# Reading an antibody interface on a bacterial sigma factor

The target was an RNA polymerase sigma factor from Bacillaceae, possibly a single domain of it: MDNQSLDTIYRSYMIDIYRYLLSLCGDSYLAEDIVQETFLRAFLYIEDINNINNIKPWLFSVAYHTFVDVKRKAKFNVIKEDYFFGNIMQMDSPEKKVILKKQVQEIRQIINKMKEKQKHAILLVDFHQLSYQEAATVMSVNVPHLKVLLFRARKAVVKRQYERSKFDE

The starting binder was an antibody Fv with heavy and light variable domains: VH: EVKLVESGGGLVKPGGSLKLSCTASGITLSRYYMSWVRQIPEKRLEWVASILFRNFTYYPDSVKGRFTISRDNVRNILYLQMSSLRSEDTALYYCARGYRLNYWGQGTLVTVSS VL: DIVMTQAAFSNPVTLGTSASISCRSTKSIQKFIGITLLYWYLQKPGQSPQLLIYQVSKLASGVPDRFSSSGSGTDFTLRISRVEAEDVGVYYCAQLHNRKMTFGGGTKLEIK

Predicted starting complex, target first:
């Protein structure tokens, strides 16, 4: 793997990773910090991966575990000195940023009331197009367990949409 | 064949400055994580600087603010600009390639003495 | 910061016998997605360091399989199953955490 491949990976996946993290945390500035840390971590470990065809679920795994680490540190008021800011995260235009945030707001409205594992499962599979096996790997669960979580999450979405449609006005 | 050759070491007084170079053949430096590591003779190895893609740079507290890693992608040269040098900076300085530091040069000696 | 500690010398070994070199950290070296960034280097007399082991137990290219390494948490061990004269040198462990790399003090392998 070389810098050419790494820059291509960054350009291919940065927006997807940002949407995913923003959907998880709801804070645009925090999501940007976690995106930066995610790609710095990913590139430290990527030389140890032999299967380039699985880079997307790998990146989502790095993103999720980075998010968990950051949330744990923020809960204990840990200073972010260990996160170095550079120019890794950039948005090209204000219009694109606004559209992206609106997309995430819509996702969060759908999933906000779900249990955390259900929310995570539907986000990975239905909103980010990971396979069942790939999502199970990110979540550290087996595929049968993932399917149960997805069934419950999808059922909750249908119920919420039905309840919203009954509310005229 | 990957080959890294350091140069620019020498004798310098405390408070002085020195710029080290690492020339590379067999690789394109801009494609790799690159580092400077120093060694007090026959003793400790100490990492002192790294440069990553998009030119993110990292330093230990011992040299932060005094050392600057950079590279010239056209000439394929890695640099270490050292300033405010102290006697404890006396060491053999290596450039090394990759995140695993899997290729090392032969080193260039920096001596900081009054 | 994480400090890596090694004894300065191994017990002298007879050629053809086994040797072990220990490395201990002040904090647990945590796995991140099944990967632990722990390395071993050998510096032979008069030479630059060379990578032996990465990710705790994986052999670098060209390293003979008589070298092995294991460990987790705070304790890591490099083993050489059939020590040869060319194995003489100083062995360094190293770890990477928060983009900061730290090396152990080195352990000199002695024959006899």

The site was mostly helical. It ran from the target's N-terminal Asp2 and Asn3, across a hydrophobic stretch including Leu40, Phe43, Leu44 and Tyr45, to Val62 and His65, with acidic residues such as Asp7, Glu37 and Glu47 nearby. Residues are numbered sequentially along each chain, not by an antibody numbering scheme.

Every structure and effect on binding described here came from a model's predictions, and none was measured. Each design added one mutation to the incumbent, the best design up to that point, and was compared with it.

## 1. Heavy p.Ser30Thr

Heavy p.Ser30Thr, in CDR-H1, made the antibody less likely to bind, by the model. The backbone of Ser30 had hydrogen-bonded to target Asn3, whereas the threonine variant could not be placed reliably on the target. Threonine can offer the same backbone bond, so that contact does not explain the result. The starting design remained the incumbent.

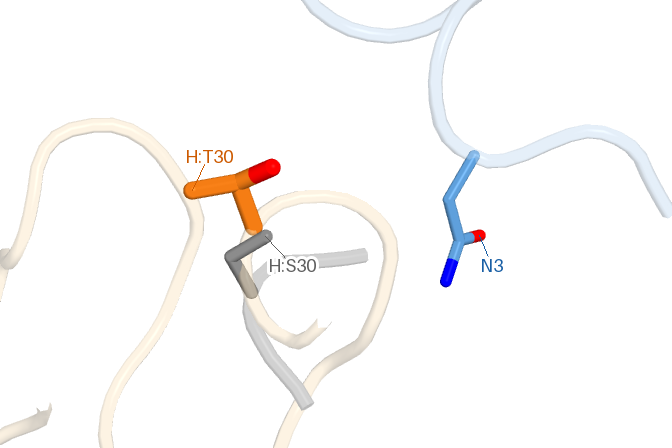
Heavy p.Ser30Thr beside target Asn3, with the old side chain in gray, the new one in orange and the target in blue. Dashes in these pictures mark polar contacts in a single prediction; the description keeps to bonds found in a majority of the models.

## 2. Light p.Ile35Leu

With light p.Ile35Leu in CDR-L1, the model judged binding far less likely. Ile35 had rested against target Tyr45, and leucine yielded no dependable binding arrangement. These side chains are isomers that branch at different carbons, which suggests that shape mattered here beyond hydrophobicity. Isoleucine stayed.

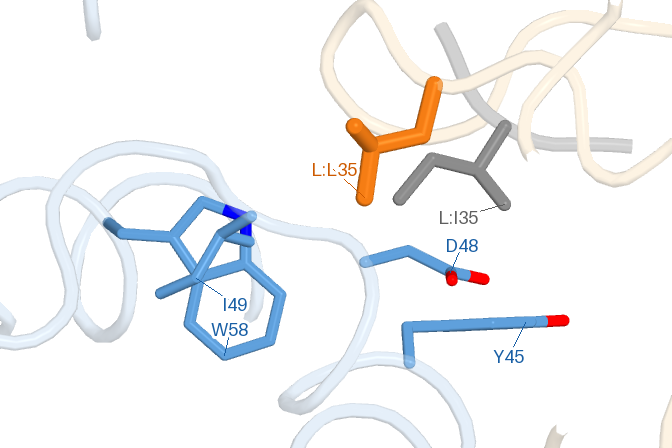
Light p.Ile35Leu with target Tyr45, Asp48, Ile49 and Trp58.

## 3. Heavy p.Tyr33Phe

Heavy p.Tyr33Phe, in CDR-H1, gave a design that the model found more likely to bind. Tyrosine had lain against target Leu44; phenylalanine kept that contact and also reached Leu6 and Phe43. Burying a hydroxyl without a hydrogen-bond partner is costly, so removing it plausibly let the ring settle among these nonpolar side chains. This design became the incumbent.

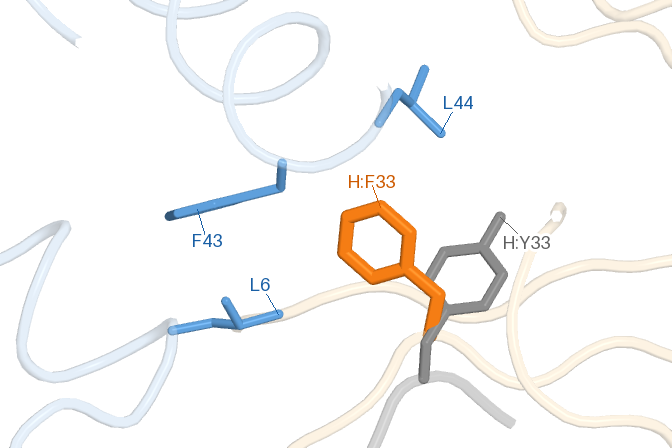
Heavy p.Tyr33Phe with target Leu6, Phe43 and Leu44.

## 4. Heavy p.Phe33Met

At the same position, heavy p.Phe33Met lowered the modelled likelihood of binding. The antibody shifted, and methionine only grazed target Asn3, leaving behind Leu6, Phe43 and Leu44. Taken with the tyrosine result, this suggested that the patch suited a flat, nonpolar ring better than a flexible chain or a ring with a polar tip. Phe33 was retained.

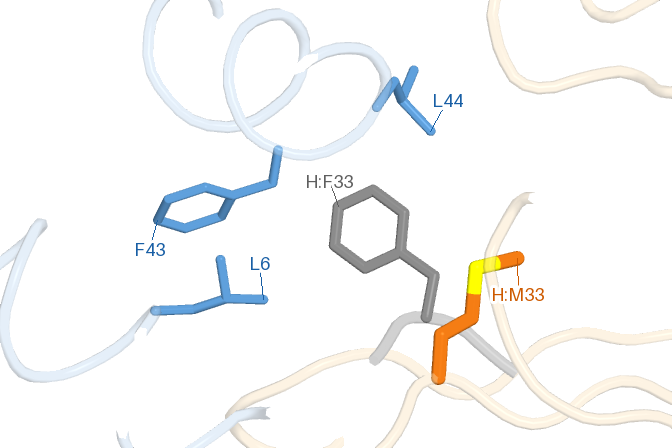
Heavy p.Phe33Met with target Leu6, Phe43 and Leu44.

## 5. Light p.Ile33Ala

Binding became less likely, by the model, after light p.Ile33Ala in CDR-L1. In the incumbent, light Ile33 sat against target Trp58 and His65. Alanine made only glancing contact with those residues and Val62. A lone methyl group was probably too short to cover this surface, and the mutation was dropped.

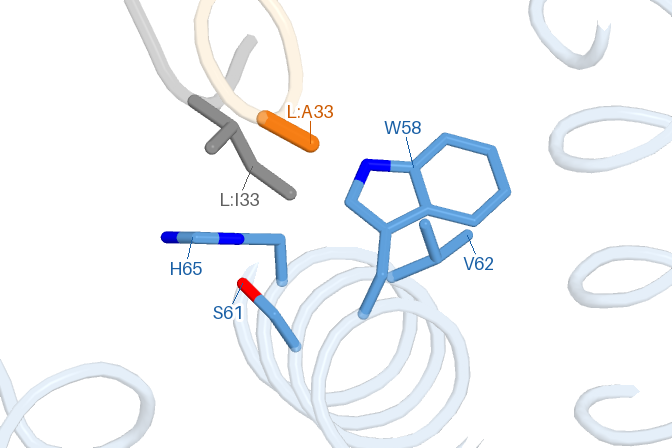
Light p.Ile33Ala with target Trp58, Ser61, Val62 and His65.

## 6. Heavy p.Phe53Trp

Heavy p.Phe53Trp, in CDR-H2, left the design about as likely to bind as before, by the model. Phenylalanine had contacted target Tyr10, Phe39 and Phe43. Tryptophan kept these, added Leu6 and formed a hydrogen bond to Asp7. Elsewhere, heavy Tyr32 reached target Asp2, and light Ile35 reached target Asp48 and Ile49.

However, heavy Phe33 and light Leu96 both lost target Leu44, and heavy Leu52 lost target Leu40. The gains and losses apparently cancelled, a reminder to read the whole interface when enlarging a side chain. The incumbent kept Phe53.

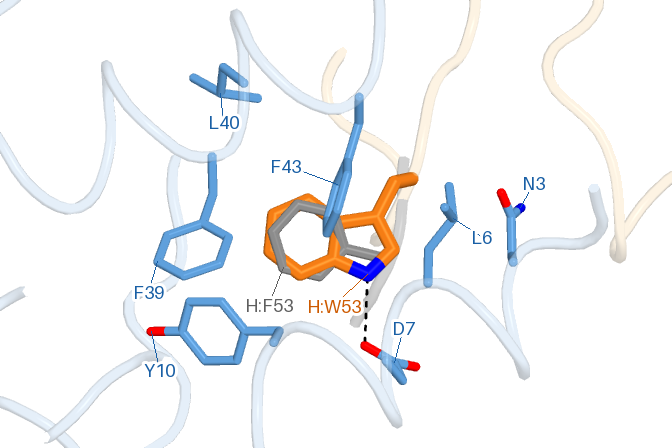
Heavy p.Phe53Trp with target Leu6, Asp7, Tyr10, Phe39 and Phe43 among the residues drawn.

## 7. Light p.Leu96Lys

The model rated light p.Leu96Lys, in CDR-L3, far less likely to bind. Leu96 had met target Leu44 in a simple hydrophobic contact, and with lysine no credible complex emerged. A charged amine is expensive to strip of water, and Leu44 offers nothing to compensate, which may account for the loss. Leucine was kept.

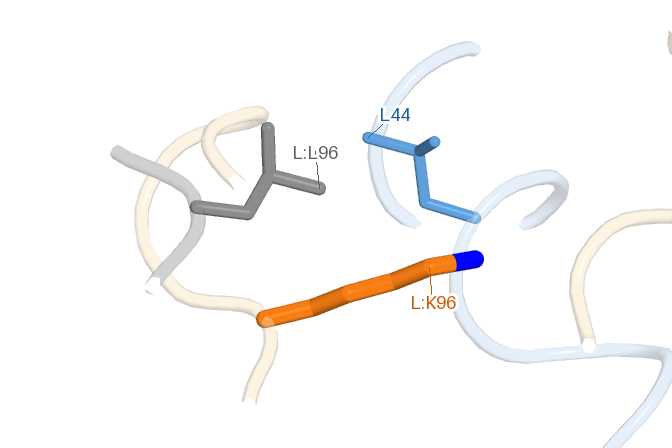
Light p.Leu96Lys beside target Leu44.

## 8. Light p.Ile33Val

Light p.Ile33Val made binding far less likely, by the model. Isoleucine had reached target Trp58 and His65, but the valine variant had no well-defined position on the target. Shorter reach may have contributed, although the still smaller alanine had done less harm. The contacts do not explain that ordering. The incumbent was unchanged.

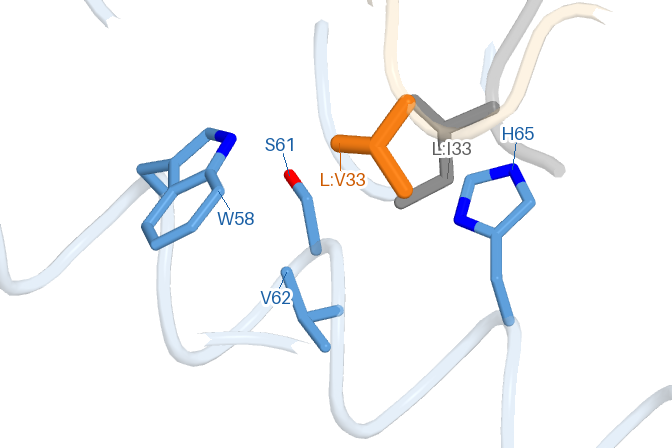
Light p.Ile33Val with target Trp58, Ser61, Val62 and His65.

## 9. Light p.Phe32Met

Introducing light p.Phe32Met into CDR-L1 sharply reduced the predicted likelihood of binding. The phenylalanine ring had bridged target Arg41, Tyr45, Val62 and His65; with methionine, the model could not settle on a complex. A broad, rigid ring probably spanned these residues in a way a thin, flexible chain could not. Phe32 stayed.

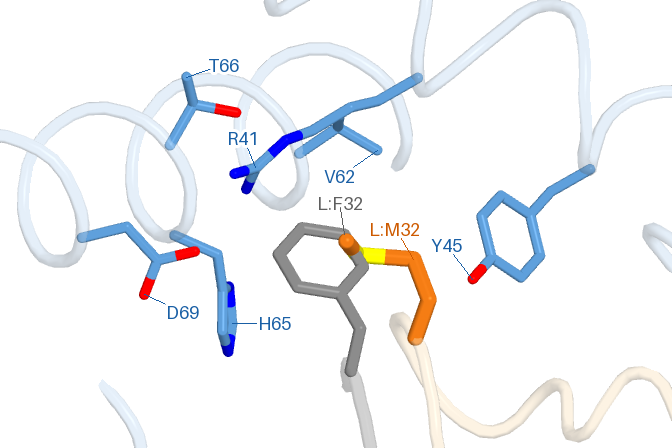
Light p.Phe32Met with target Arg41, Tyr45, Val62, His65, Thr66 and Asp69.

## 10. Light p.Ile33Leu

With light p.Ile33Leu, the antibody was more likely to bind, by the model. Leucine preserved isoleucine's contacts with target Trp58 and His65 and added Val62. The gain came despite the loss of a salt bridge between heavy Arg54 and target Asp7.

Leucine carries its branch farther from the backbone, which may have filled this surface better than isoleucine or the shorter valine and alanine. The same swap had been costly at light position 35, so its value depended on the surroundings. This design became the incumbent, carrying heavy Phe33 and light Leu33.

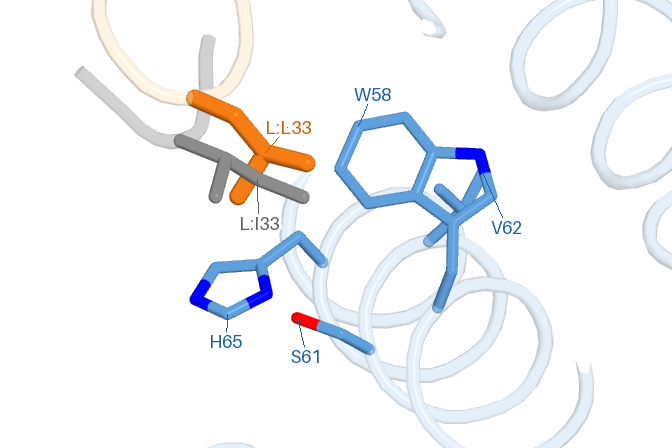
Light p.Ile33Leu with target Trp58, Ser61, Val62 and His65.

## 11. Heavy p.Tyr32Gln

Heavy p.Tyr32Gln, in CDR-H1, was far less likely to bind in the model's assessment. Tyr32 had hydrogen-bonded to target Asn50. With glutamine, the antibody moved, and the backbone at this position bonded to target Asn3, as did heavy Ser30 and Arg31.

Meanwhile, heavy Phe33 lost target Leu44, heavy Phe53 lost target Leu6, and light Leu33 lost target Trp58. New hydrogen bonds at the target's N-terminus seemed a poor exchange for hydrophobic packing across the site. Tyrosine was retained.

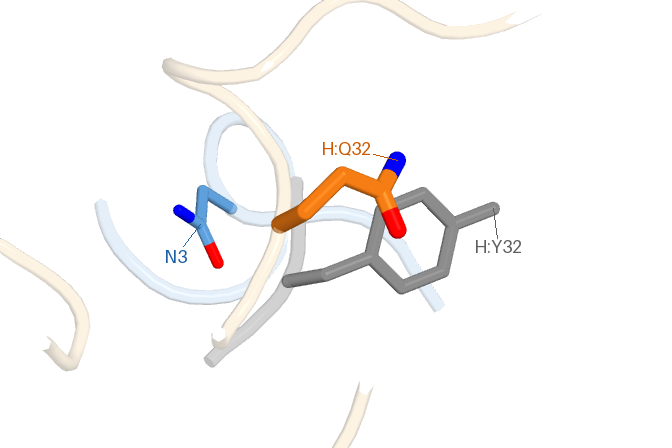
Heavy p.Tyr32Gln near target Asn3, with the old binder laid onto the new pose.

## 12. Light p.Phe32Arg

By the model, light p.Phe32Arg left the design far less likely to bind. Phenylalanine's packing against target Arg41, Tyr45, Val62 and His65 gave way to a complex too uncertain to interpret. Repulsion from Arg41 was possible, but neutral methionine had also fared badly, so loss of the ring was the simpler shared explanation. The mutation was discarded.

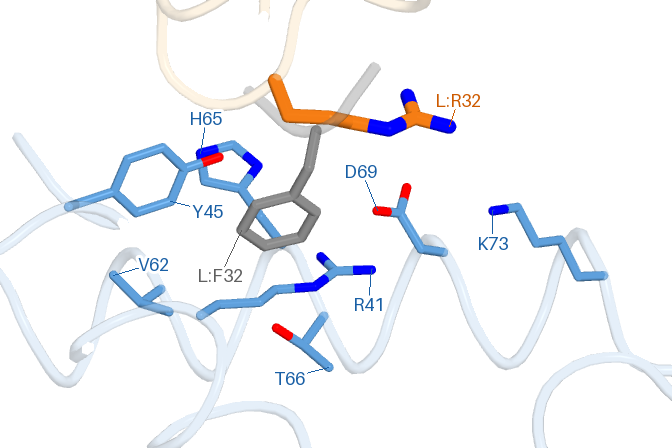
Light p.Phe32Arg with target Arg41, Tyr45, Val62, His65, Thr66, Asp69 and Lys73.

## 13. Light p.Leu37Arg

For light p.Leu37Arg, in CDR-L1, the modelled chance of binding fell steeply. Leu37 had leaned on target Tyr45, and the arginine variant found no reliable placement. Arginine can stack on aromatic rings, but its length and charge probably did not suit a space occupied by a compact leucine. The incumbent stood.

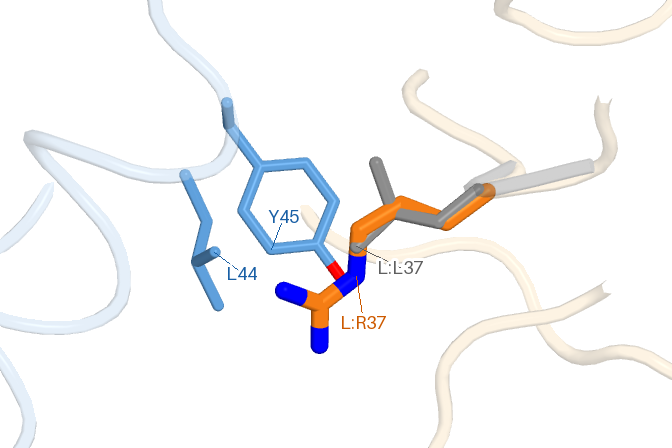
Light p.Leu37Arg with target Leu44 and Tyr45, the variant laid onto the earlier design's pose.

## 14. Light p.Leu37Tyr

Light p.Leu37Tyr produced a design that the model considered far less likely to bind. Tyrosine still contacted target Tyr45, but the antibody repositioned. Light Leu96 gained Tyr45, and heavy Arg54 recovered its salt bridge to target Asp7, while light Ile35 lost Tyr45 and light Arg99 lost target Leu40. Both replacements for Leu37 were larger and more polar, suggesting little tolerance for such side chains here. Leucine stayed.

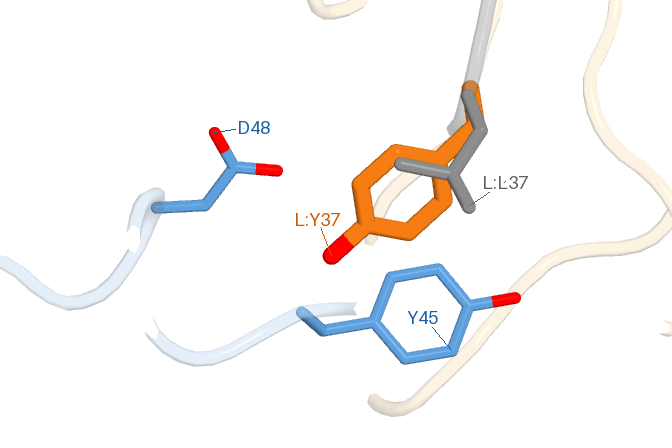
Light p.Leu37Tyr with target Tyr45 and Asp48, the old binder laid onto the new pose.

## 15. Light p.Arg99Tyr

After light p.Arg99Tyr in CDR-L3, the model found binding more likely. Arginine had formed a salt bridge with target Glu37, contacted Leu40, Tyr83 and Phe85, and hydrogen-bonded to the Tyr83 backbone. Tyrosine gave up Tyr83 and Phe85, but hydrogen-bonded to Glu37 and lay against Glu37, Leu40 and Leu44. Light Leu37 also reached target Leu44, and the salt bridge from heavy Arg54 to target Asp7 returned.

Tyrosine appeared to suit this boundary, offering a ring to the leucines and a polar partner to the carboxylate. This design became the incumbent.

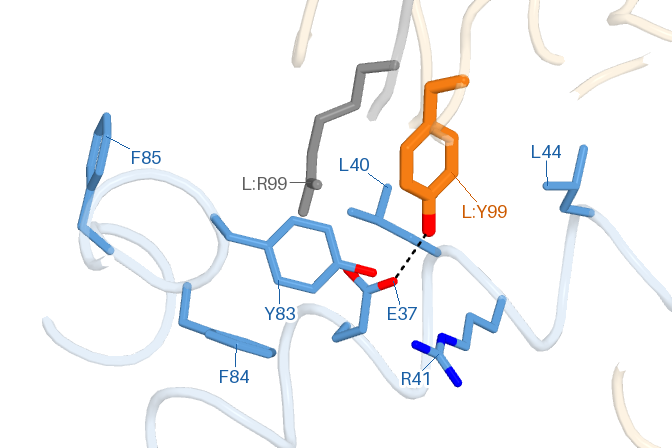
Light p.Arg99Tyr with target Glu37, Leu40, Arg41, Leu44, Tyr83, Phe84 and Phe85.

## 16. Heavy p.Leu52Phe

Heavy p.Leu52Phe, in CDR-H2, was less likely to bind, by the model. Both side chains contacted target Leu40, so the larger ring found no new partner. Heavy Tyr99 gained a hydrogen bond to the target Ile46 backbone, while light Tyr54 lost contact with target Glu47. These small changes do not clearly explain the outcome. Leu52 was kept.

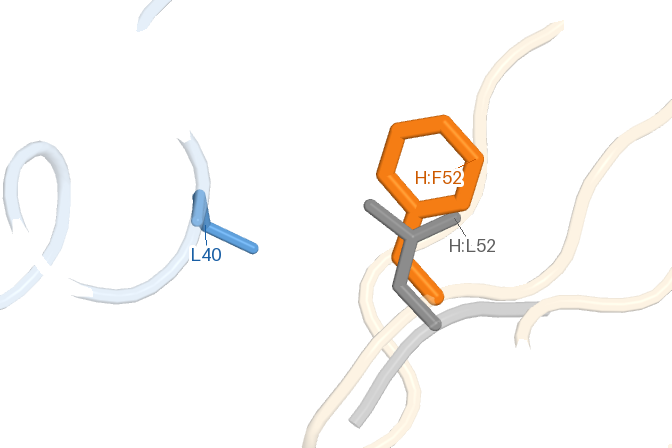
Heavy p.Leu52Phe beside target Leu40.

## 17. Heavy p.Leu52Ser

With heavy p.Leu52Ser, predicted binding became far less likely. Leucine had covered target Leu40, whereas serine made no consistent contact, and the antibody shifted. Heavy Arg100 gained a salt bridge to target Asp48 but lost its hydrogen bond to the Ile46 backbone. Heavy Phe33 also lost target Leu6, and light Leu33 lost target Trp58. Alongside phenylalanine, this suggested that a medium-sized hydrophobic residue best held this part of the interface in place. The incumbent was retained.

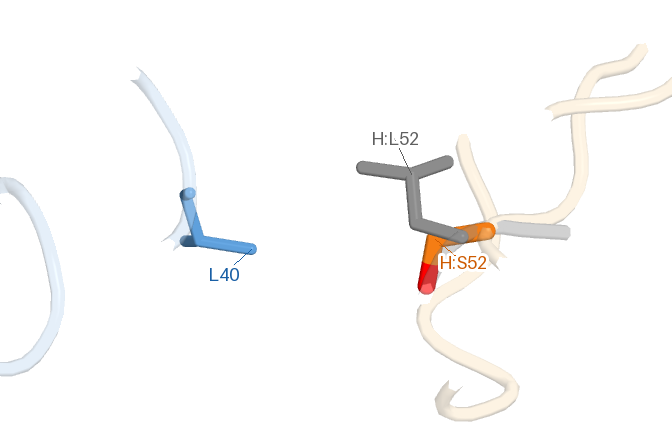
Heavy p.Leu52Ser beside target Leu40.

## The resulting antibody

The best design overall was design 15, combining heavy p.Tyr33Phe, light p.Ile33Leu and light p.Arg99Tyr. By the model, it was far more likely to bind than the starting antibody, although its predicted interface was only moderately confident.

Its sequences were: VH: EVKLVESGGGLVKPGGSLKLSCTASGITLSRYFMSWVRQIPEKRLEWVASILFRNFTYYPDSVKGRFTISRDNVRNILYLQMSSLRSEDTALYYCARGYRLNYWGQGTLVTVSS VL: DIVMTQAAFSNPVTLGTSASISCRSTKSIQKFLGITLLYWYLQKPGQSPQLLIYQVSKLASGVPDRFSSSGSGTDFTLRISRVEAEDVGVYYCAQLHNYKMTFGGGTKLEIK

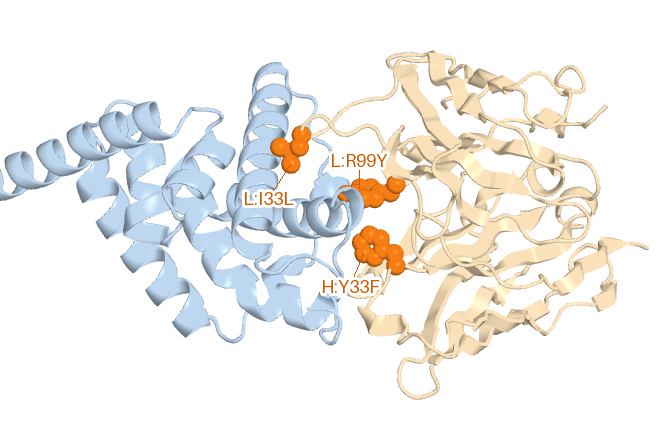
The final complex, with the target in pale blue, the binder in pale orange and side chains differing from the start as orange spheres.

## What the predictions favored at this site

The predictions favored close hydrophobic packing around target Leu44 and Tyr45. Heavy position 33 did best with phenylalanine against target Leu6, Phe43 and Leu44. Light Leu96 met target Leu44, light Ile35 and Leu37 covered target Tyr45, and heavy Leu52 covered target Leu40. Light position 32 called for a ring spanning target Arg41, Tyr45, Val62 and His65, and light position 33 for leucine against target Trp58, Val62 and His65. Heavy position 53 accepted phenylalanine or tryptophan beside target Tyr10 and Phe43.

At the margins, the model preferred tyrosine at light position 99, serving both target Glu37 and the neighboring leucines, and favored keeping heavy Ser30 and Tyr32. Heavy Arg54, heavy Arg100 and light Lys58 supplied polar contacts to target Asp7, Ile46 and Glu47, though none was mutated to test its contribution.

The predictions argued against putting charges into the hydrophobic contacts, replacing the packing rings with flexible chains, shrinking light Leu33 or heavy Leu52, and enlarging light Leu37 or heavy Leu52. Even swaps between similar aliphatic residues needed testing position by position. Above all, they gave no support to buying an extra hydrogen bond or salt bridge at the cost of the hydrophobic packing.